The target was a quercetin dioxygenase-like cupin family protein from Kribbella shirazensis.

Target sequence: MTDVATRAFGERMDLESALPAVIRALPAASSVVTAHKLKAAGCDVLFVAAAAGTELPRHDHDTQNATVIISGGMVLVTDQGERRYGPGEWYQTRPGEMHALRFDADTVQIELRFVQP

Starting antibody Fv, with heavy (HC) and light (LC) chains each numbered sequentially: VH: QVQLLESGGGLVQPGRSLRLSCAASGFTLSNYDMHWVRQPPGKGLEWVSGSRTNGDYTVYADSVKGRFTISRDSAKNSLHLQMNSLRVEDTALYYCAKNPYDTRGYTSFTNAFGIWGQGTMVTVSS VL: AIRMTQSPSSLSASVGDRVTITCRASQSVWDYLNWYQQKPGKAPNLLIYAADDLQSGVPSRFSGSGSGTDFTLTISSLQPEDFATYYCQQHYSSRRTFGGGTKVEIK

Every structure and outcome here was computed, and none was measured in an experiment.

## Trial 1: LC 31

We begin in CDR-L1 with LC D31→E, whose predicted effect was strongly negative. The aspartate had formed a salt bridge with target K37 and rested against target A29, sharing a backbone hydrogen bond with it. With glutamate, the complex could not be modelled reliably, so we have no new contacts to inspect. The charge was the same, which suggests that the extra methylene was the difficulty.

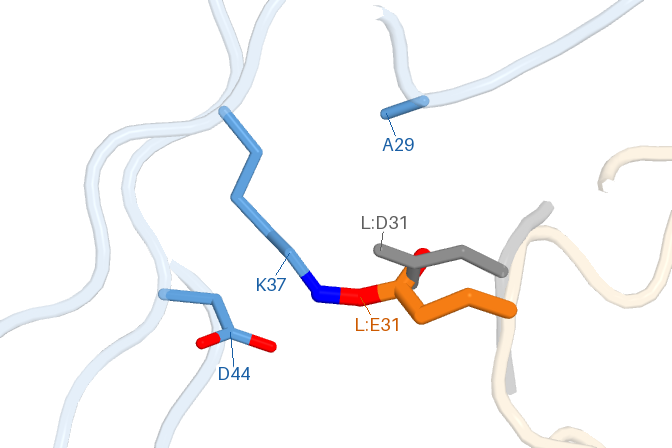
LC D31→E near target A29, K37 and D44, with the old side chain in gray, the new one in orange and target residues in blue. These views use one predicted model apiece and draw its polar contacts as dashes; the text counts only contacts that most of the models share.

## Trial 2: LC 96

With LC R96→K in CDR-L3, predicted affinity rose, and this design became the running best. Arginine and lysine both formed a salt bridge with target D62. Lysine's smaller charged tip may have fitted more easily, but the contacts alone did not explain the gain.

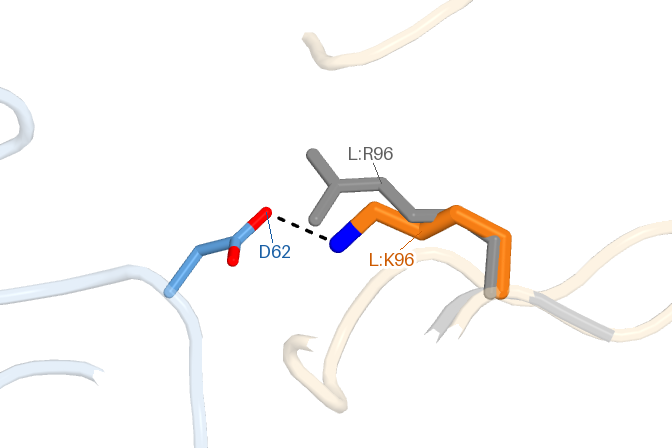
LC R96→K beside target D62.

## Trial 3: HC 57

Next came HC Y57→W in CDR-H2, and predicted affinity held about level. Tyrosine had leaned against target P95, a common pairing of aromatic ring and proline. Tryptophan kept that contact and also reached target D62, with no evident benefit, so tyrosine stayed.

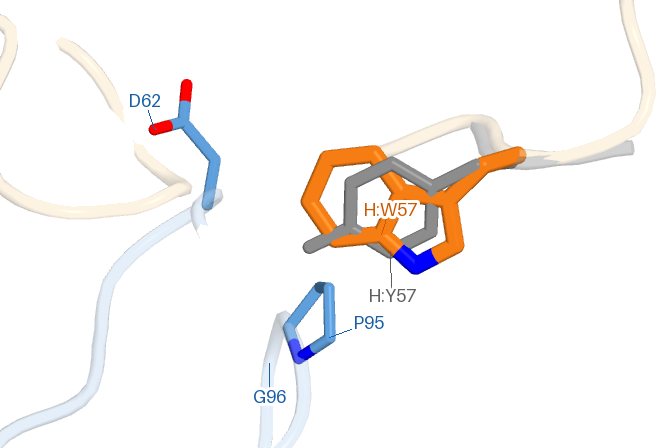
HC Y57→W with target D62, P95 and G96.

## Trial 4: LC 93

LC S93→D, in CDR-L3, sent predicted affinity sharply down. The serine had hydrogen-bonded to target D60, and the mutation put a negative charge beside that carboxylate instead. LC Y92 also lost its backbone hydrogen bond with target D62, although HC Y57 gained contact with target G96. Repulsion probably unsettled the loop, and we kept the serine.

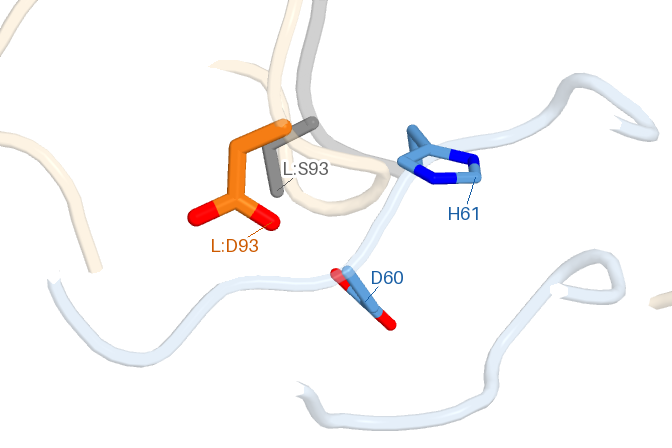
LC S93→D with target D60 and H61.

## Trial 5: HC 57

The predicted effect of HC Y57→F was neutral. Without the hydroxyl, the ring still lay against target P95, and it touched target G96 as well. Three different aromatics had now performed alike, suggesting that the exact ring mattered little. The running best kept its tyrosine.

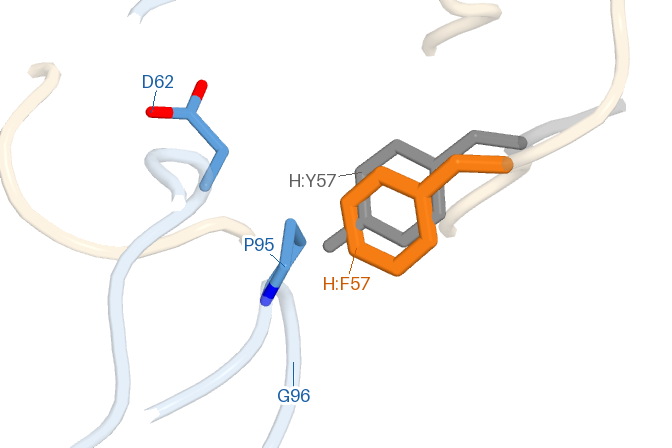
HC Y57→F with target D62, P95 and G96.

## Trial 6: LC 50

In CDR-L2, LC A50→S left predicted affinity essentially unchanged and was not kept. Both small side chains only grazed target K39, so the added hydroxyl found no firm partner. Elsewhere, HC F109 lost contact with target T63, at no apparent cost.

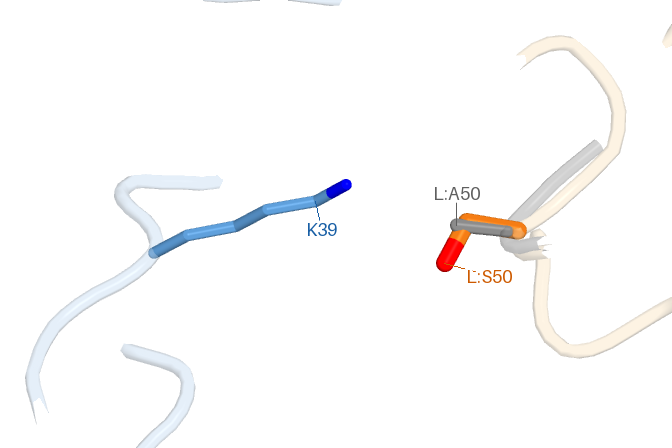
LC A50→S near target K39.

## Trial 7: LC 53

Staying in that loop, LC D53→Y had a negative predicted effect. Aspartate had made a salt bridge with target K39, whereas tyrosine found no lasting contact with the target. HC F109 gained contact with target C43, but that apparently could not make up for the lost charge pair. The aspartate remained.

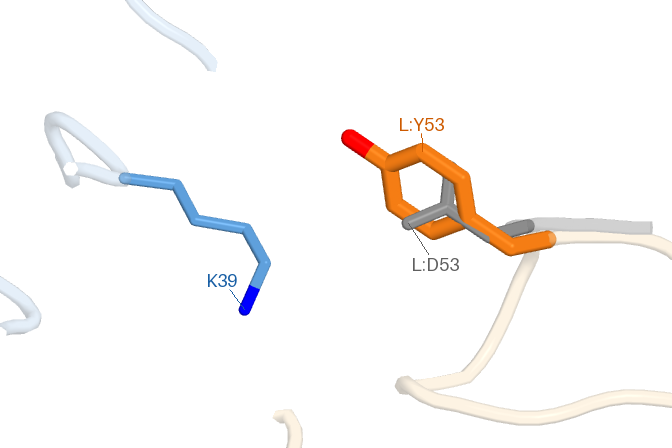
LC D53→Y near target K39.

## Trial 8: LC 94

Back in CDR-L3, LC S94→H lowered predicted affinity and was set aside. Serine had engaged target D60 through both its side chain and its backbone. Histidine still hydrogen-bonded to D60 and pressed against target D62 and G96, but the backbone bond was gone. Making room for the ring may have displaced the main chain, so touching more residues did not help.

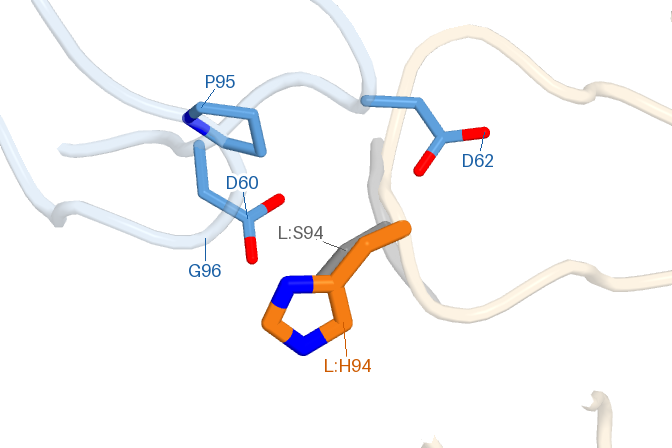
LC S94→H with target D60, D62, P95 and G96.

## Trial 9: LC 28

For LC S28→Q in CDR-L1, the predicted effect was positive. Serine had simply rested against target V32. The longer glutamine kept that contact and added a hydrogen bond to target S30. Nearby, framework residue LC S67 gained a hydrogen bond to the backbone of target S31, while LC W30 lost contact with target A29. The added polar links to this target loop plausibly explained the gain, and Q28 joined K96 in the LC of the running best.

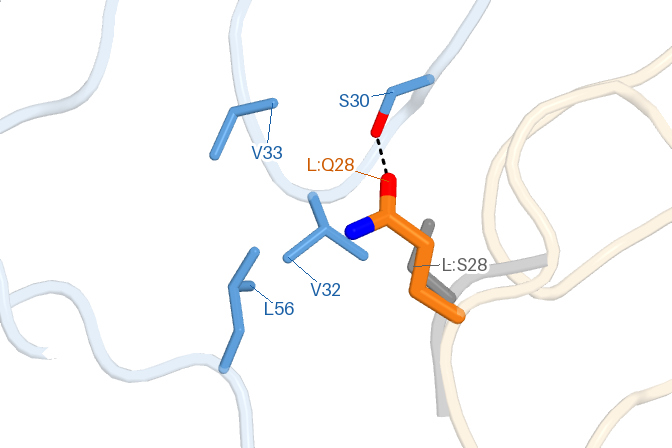
LC S28→Q with target S30, V32, V33 and L56.

## Trial 10: LC 32

Further along CDR-L1, LC Y32→D made predicted affinity fall. Tyrosine had lain against target R113 and hydrogen-bonded to both it and target D44. Aspartate replaced these contacts with salt bridges to target K37 and R113. Why would that be a poor trade? The ring's packing and the bond to D44 were probably worth more, and the new carboxylate may have sat uncomfortably near D44. Tyrosine was retained.

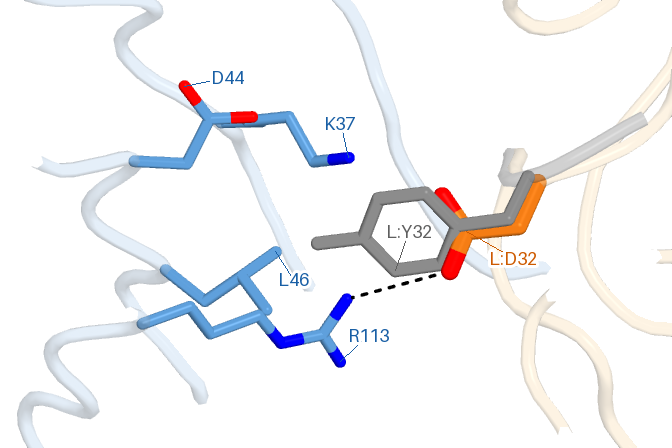
LC Y32→D with target K37, D44, L46 and R113.

## Trial 11: LC 30

Predicted affinity under LC W30→Q fell. This CDR-L1 tryptophan had covered a largely hydrophobic patch of target V33, A35, L46 and V48, and also touched target S30 and R113. Glutamine merely brushed target A29, K37, L46 and R113, and LC S67 lost its hydrogen bond to the backbone of target S31. A slimmer, polar side chain presumably could not bury that patch, so tryptophan stayed.

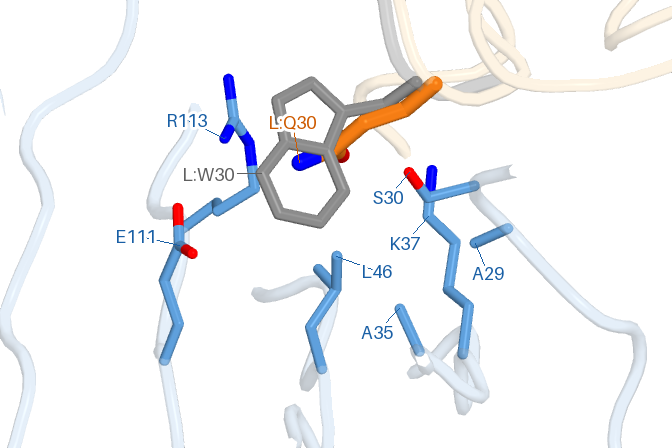
LC W30→Q with target A29, S30, A35, K37, L46, E111 and R113.

## Trial 12: LC 92

LC Y92→D, in CDR-L3, raised predicted affinity and was carried into the running best. Tyrosine had sat against target H59 and H61, with a hydrogen bond to H59. Aspartate instead hydrogen-bonded to H61 through side chain and backbone, and formed a salt bridge with target R113. That arginine lost its contact with LC W30 and its hydrogen bond with LC Y32, while HC S108 gained contact with target K39.

The new bonds apparently outweighed the losses. Notice that the same substitution at LC 32 had also reached R113, with the opposite result. A salt bridge has to be weighed against whatever it replaces.

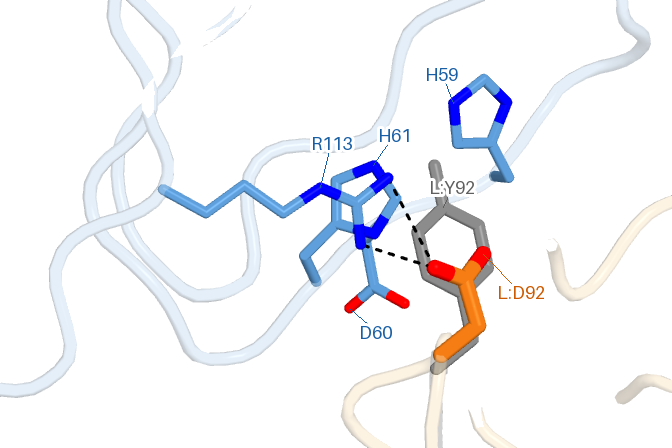
LC Y92→D with target H59, D60, H61 and R113.

## Trial 13: HC 107

Turning to CDR-H3, HC T107→L had no clear predicted effect. Threonine had only skimmed the target from A40 to D44, whereas leucine settled against target D44, T63, R113 and V115. HC Y106 gained contact with target A40 and A41, and HC S108 lost target K39. Much of leucine's new surroundings was polar, which may explain why the added packing did not pay. We kept threonine.

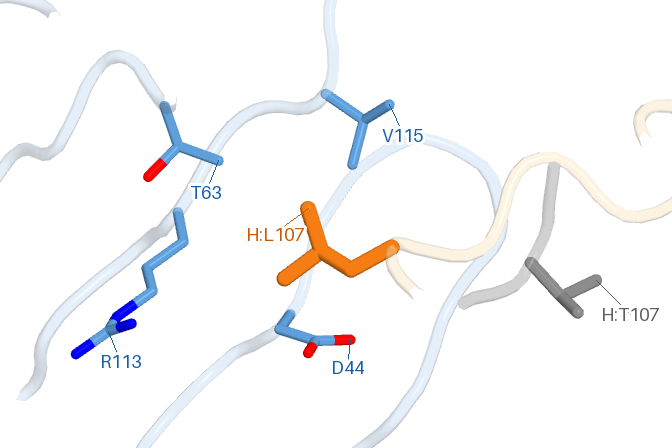
HC T107→L with target D44, T63, R113 and V115, the old binder laid onto the new pose.

## Trial 14: HC 106

Next door, HC Y106→P left predicted affinity about where it was. Tyrosine had made glancing contact with target A41 and G42, and proline did so with A41 alone. The ring seemed to contribute little, and constraining the backbone offered no advantage. The mutation was not adopted.

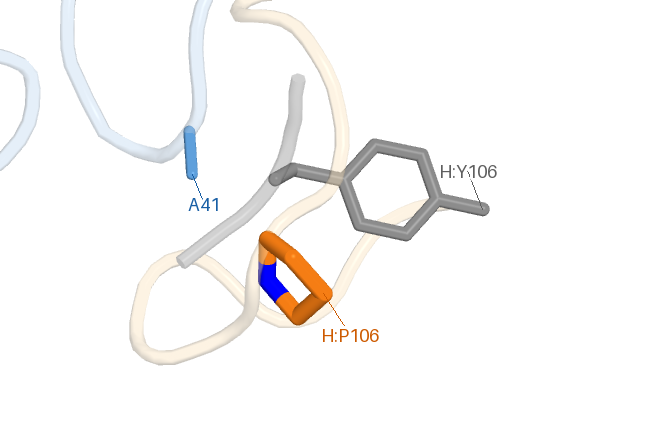
HC Y106→P near target A41, the old binder laid onto the new pose.

## Trial 15: HC 104

HC R104→G, also in CDR-H3, was neutral in its predicted effect. Arginine had scarcely reached target Q116, and glycine made no stable contact. HC S108 lost its contact with target K39 too. Removing a whole side chain so cheaply suggested that it did little at the interface, and the running best stood.

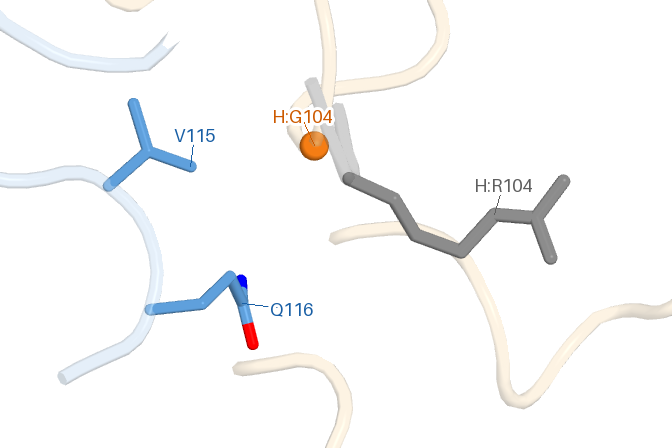
HC R104→G near target V115 and Q116.

## Trial 16: HC 108

With HC S108→Y, predicted affinity neither rose nor fell appreciably. Serine had touched target K39, and the larger tyrosine lay against target V115 instead. This looked like an even exchange, and serine stayed.

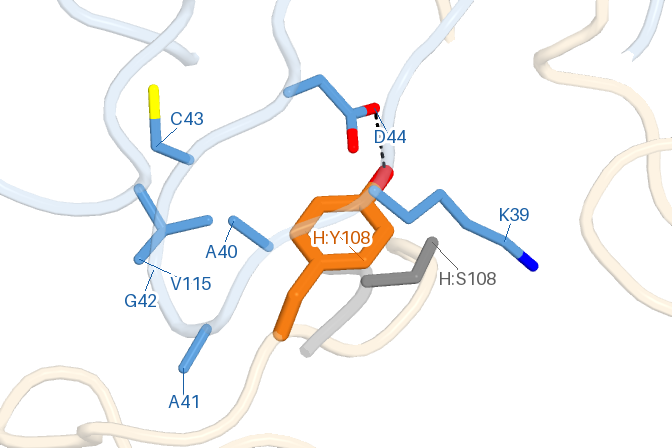
HC S108→Y with target K39, A40, A41, G42, C43, D44 and V115.

## Trial 17: HC 104

HC R104→K made no real difference to predicted affinity and was not kept. Lysine preserved the charge but, like glycine, held no contact with the target, giving up arginine's faint touch on Q116. HC S108 again lost target K39. Neither charge nor length seemed to matter here.

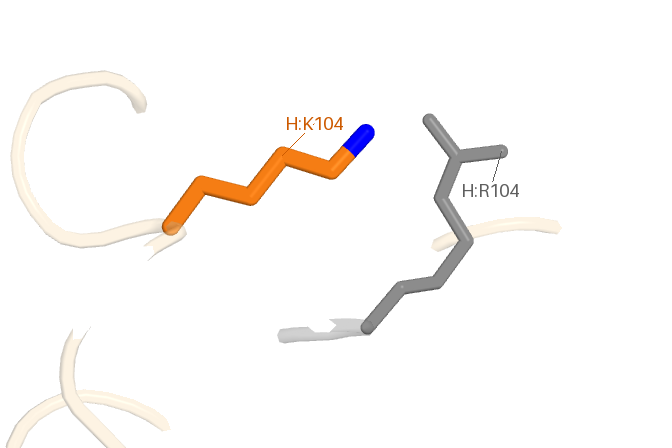
HC R104→K, the old binder laid onto the new pose, with no target residue close enough to be drawn.

## What the target wants

The overall best was the design from trial 12, carrying LC S28→Q/Y92→D/R96→K. Its predicted affinity was far above that of the start, and its interface was modelled with confidence.

Final sequences: VH: QVQLLESGGGLVQPGRSLRLSCAASGFTLSNYDMHWVRQPPGKGLEWVSGSRTNGDYTVYADSVKGRFTISRDSAKNSLHLQMNSLRVEDTALYYCAKNPYDTRGYTSFTNAFGIWGQGTMVTVSS VL: AIRMTQSPSSLSASVGDRVTITCRASQQVWDYLNWYQQKPGKAPNLLIYAADDLQSGVPSRFSGSGSGTDFTLTISSLQPEDFATYYCQQHDSSRKTFGGGTKVEIK

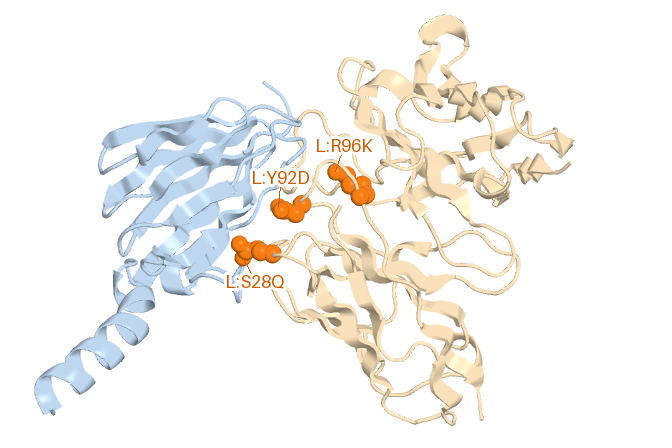
The whole final complex, with the target in pale blue, the binder in pale orange and the side chains that differ from the start as orange spheres.

So what did the predictions favor? Above all, they favored a well-matched light chain. In CDR-L1, that meant a large aromatic at LC W30 over the hydrophobic patch around target L46, tyrosine at LC 32 against target D44 and R113, and glutamine at LC 28 reaching target S30. The target's positive charges were best met by aspartates, with LC D31 facing K37, LC D53 facing K39 and LC D92 facing R113. On its acidic loop, the predictions preferred small, neutral hydrogen-bond donors at LC S93 and S94 for D60, and lysine at LC 96 for D62.

The heavy chain was more tolerant where it was tested. Each aromatic tried at HC 57 served against target P95, and the mutations at HC 104 and 106 to 108 changed little. HC T53 and N111 hydrogen-bonded to target Q116 and D62, respectively, but were never varied.

The predictions argued against lengthening LC D31, placing an acid at LC 93, adding bulk at LC 94, removing the charge at LC 53, or trading the rings at LC 30 and 32 for smaller polar groups.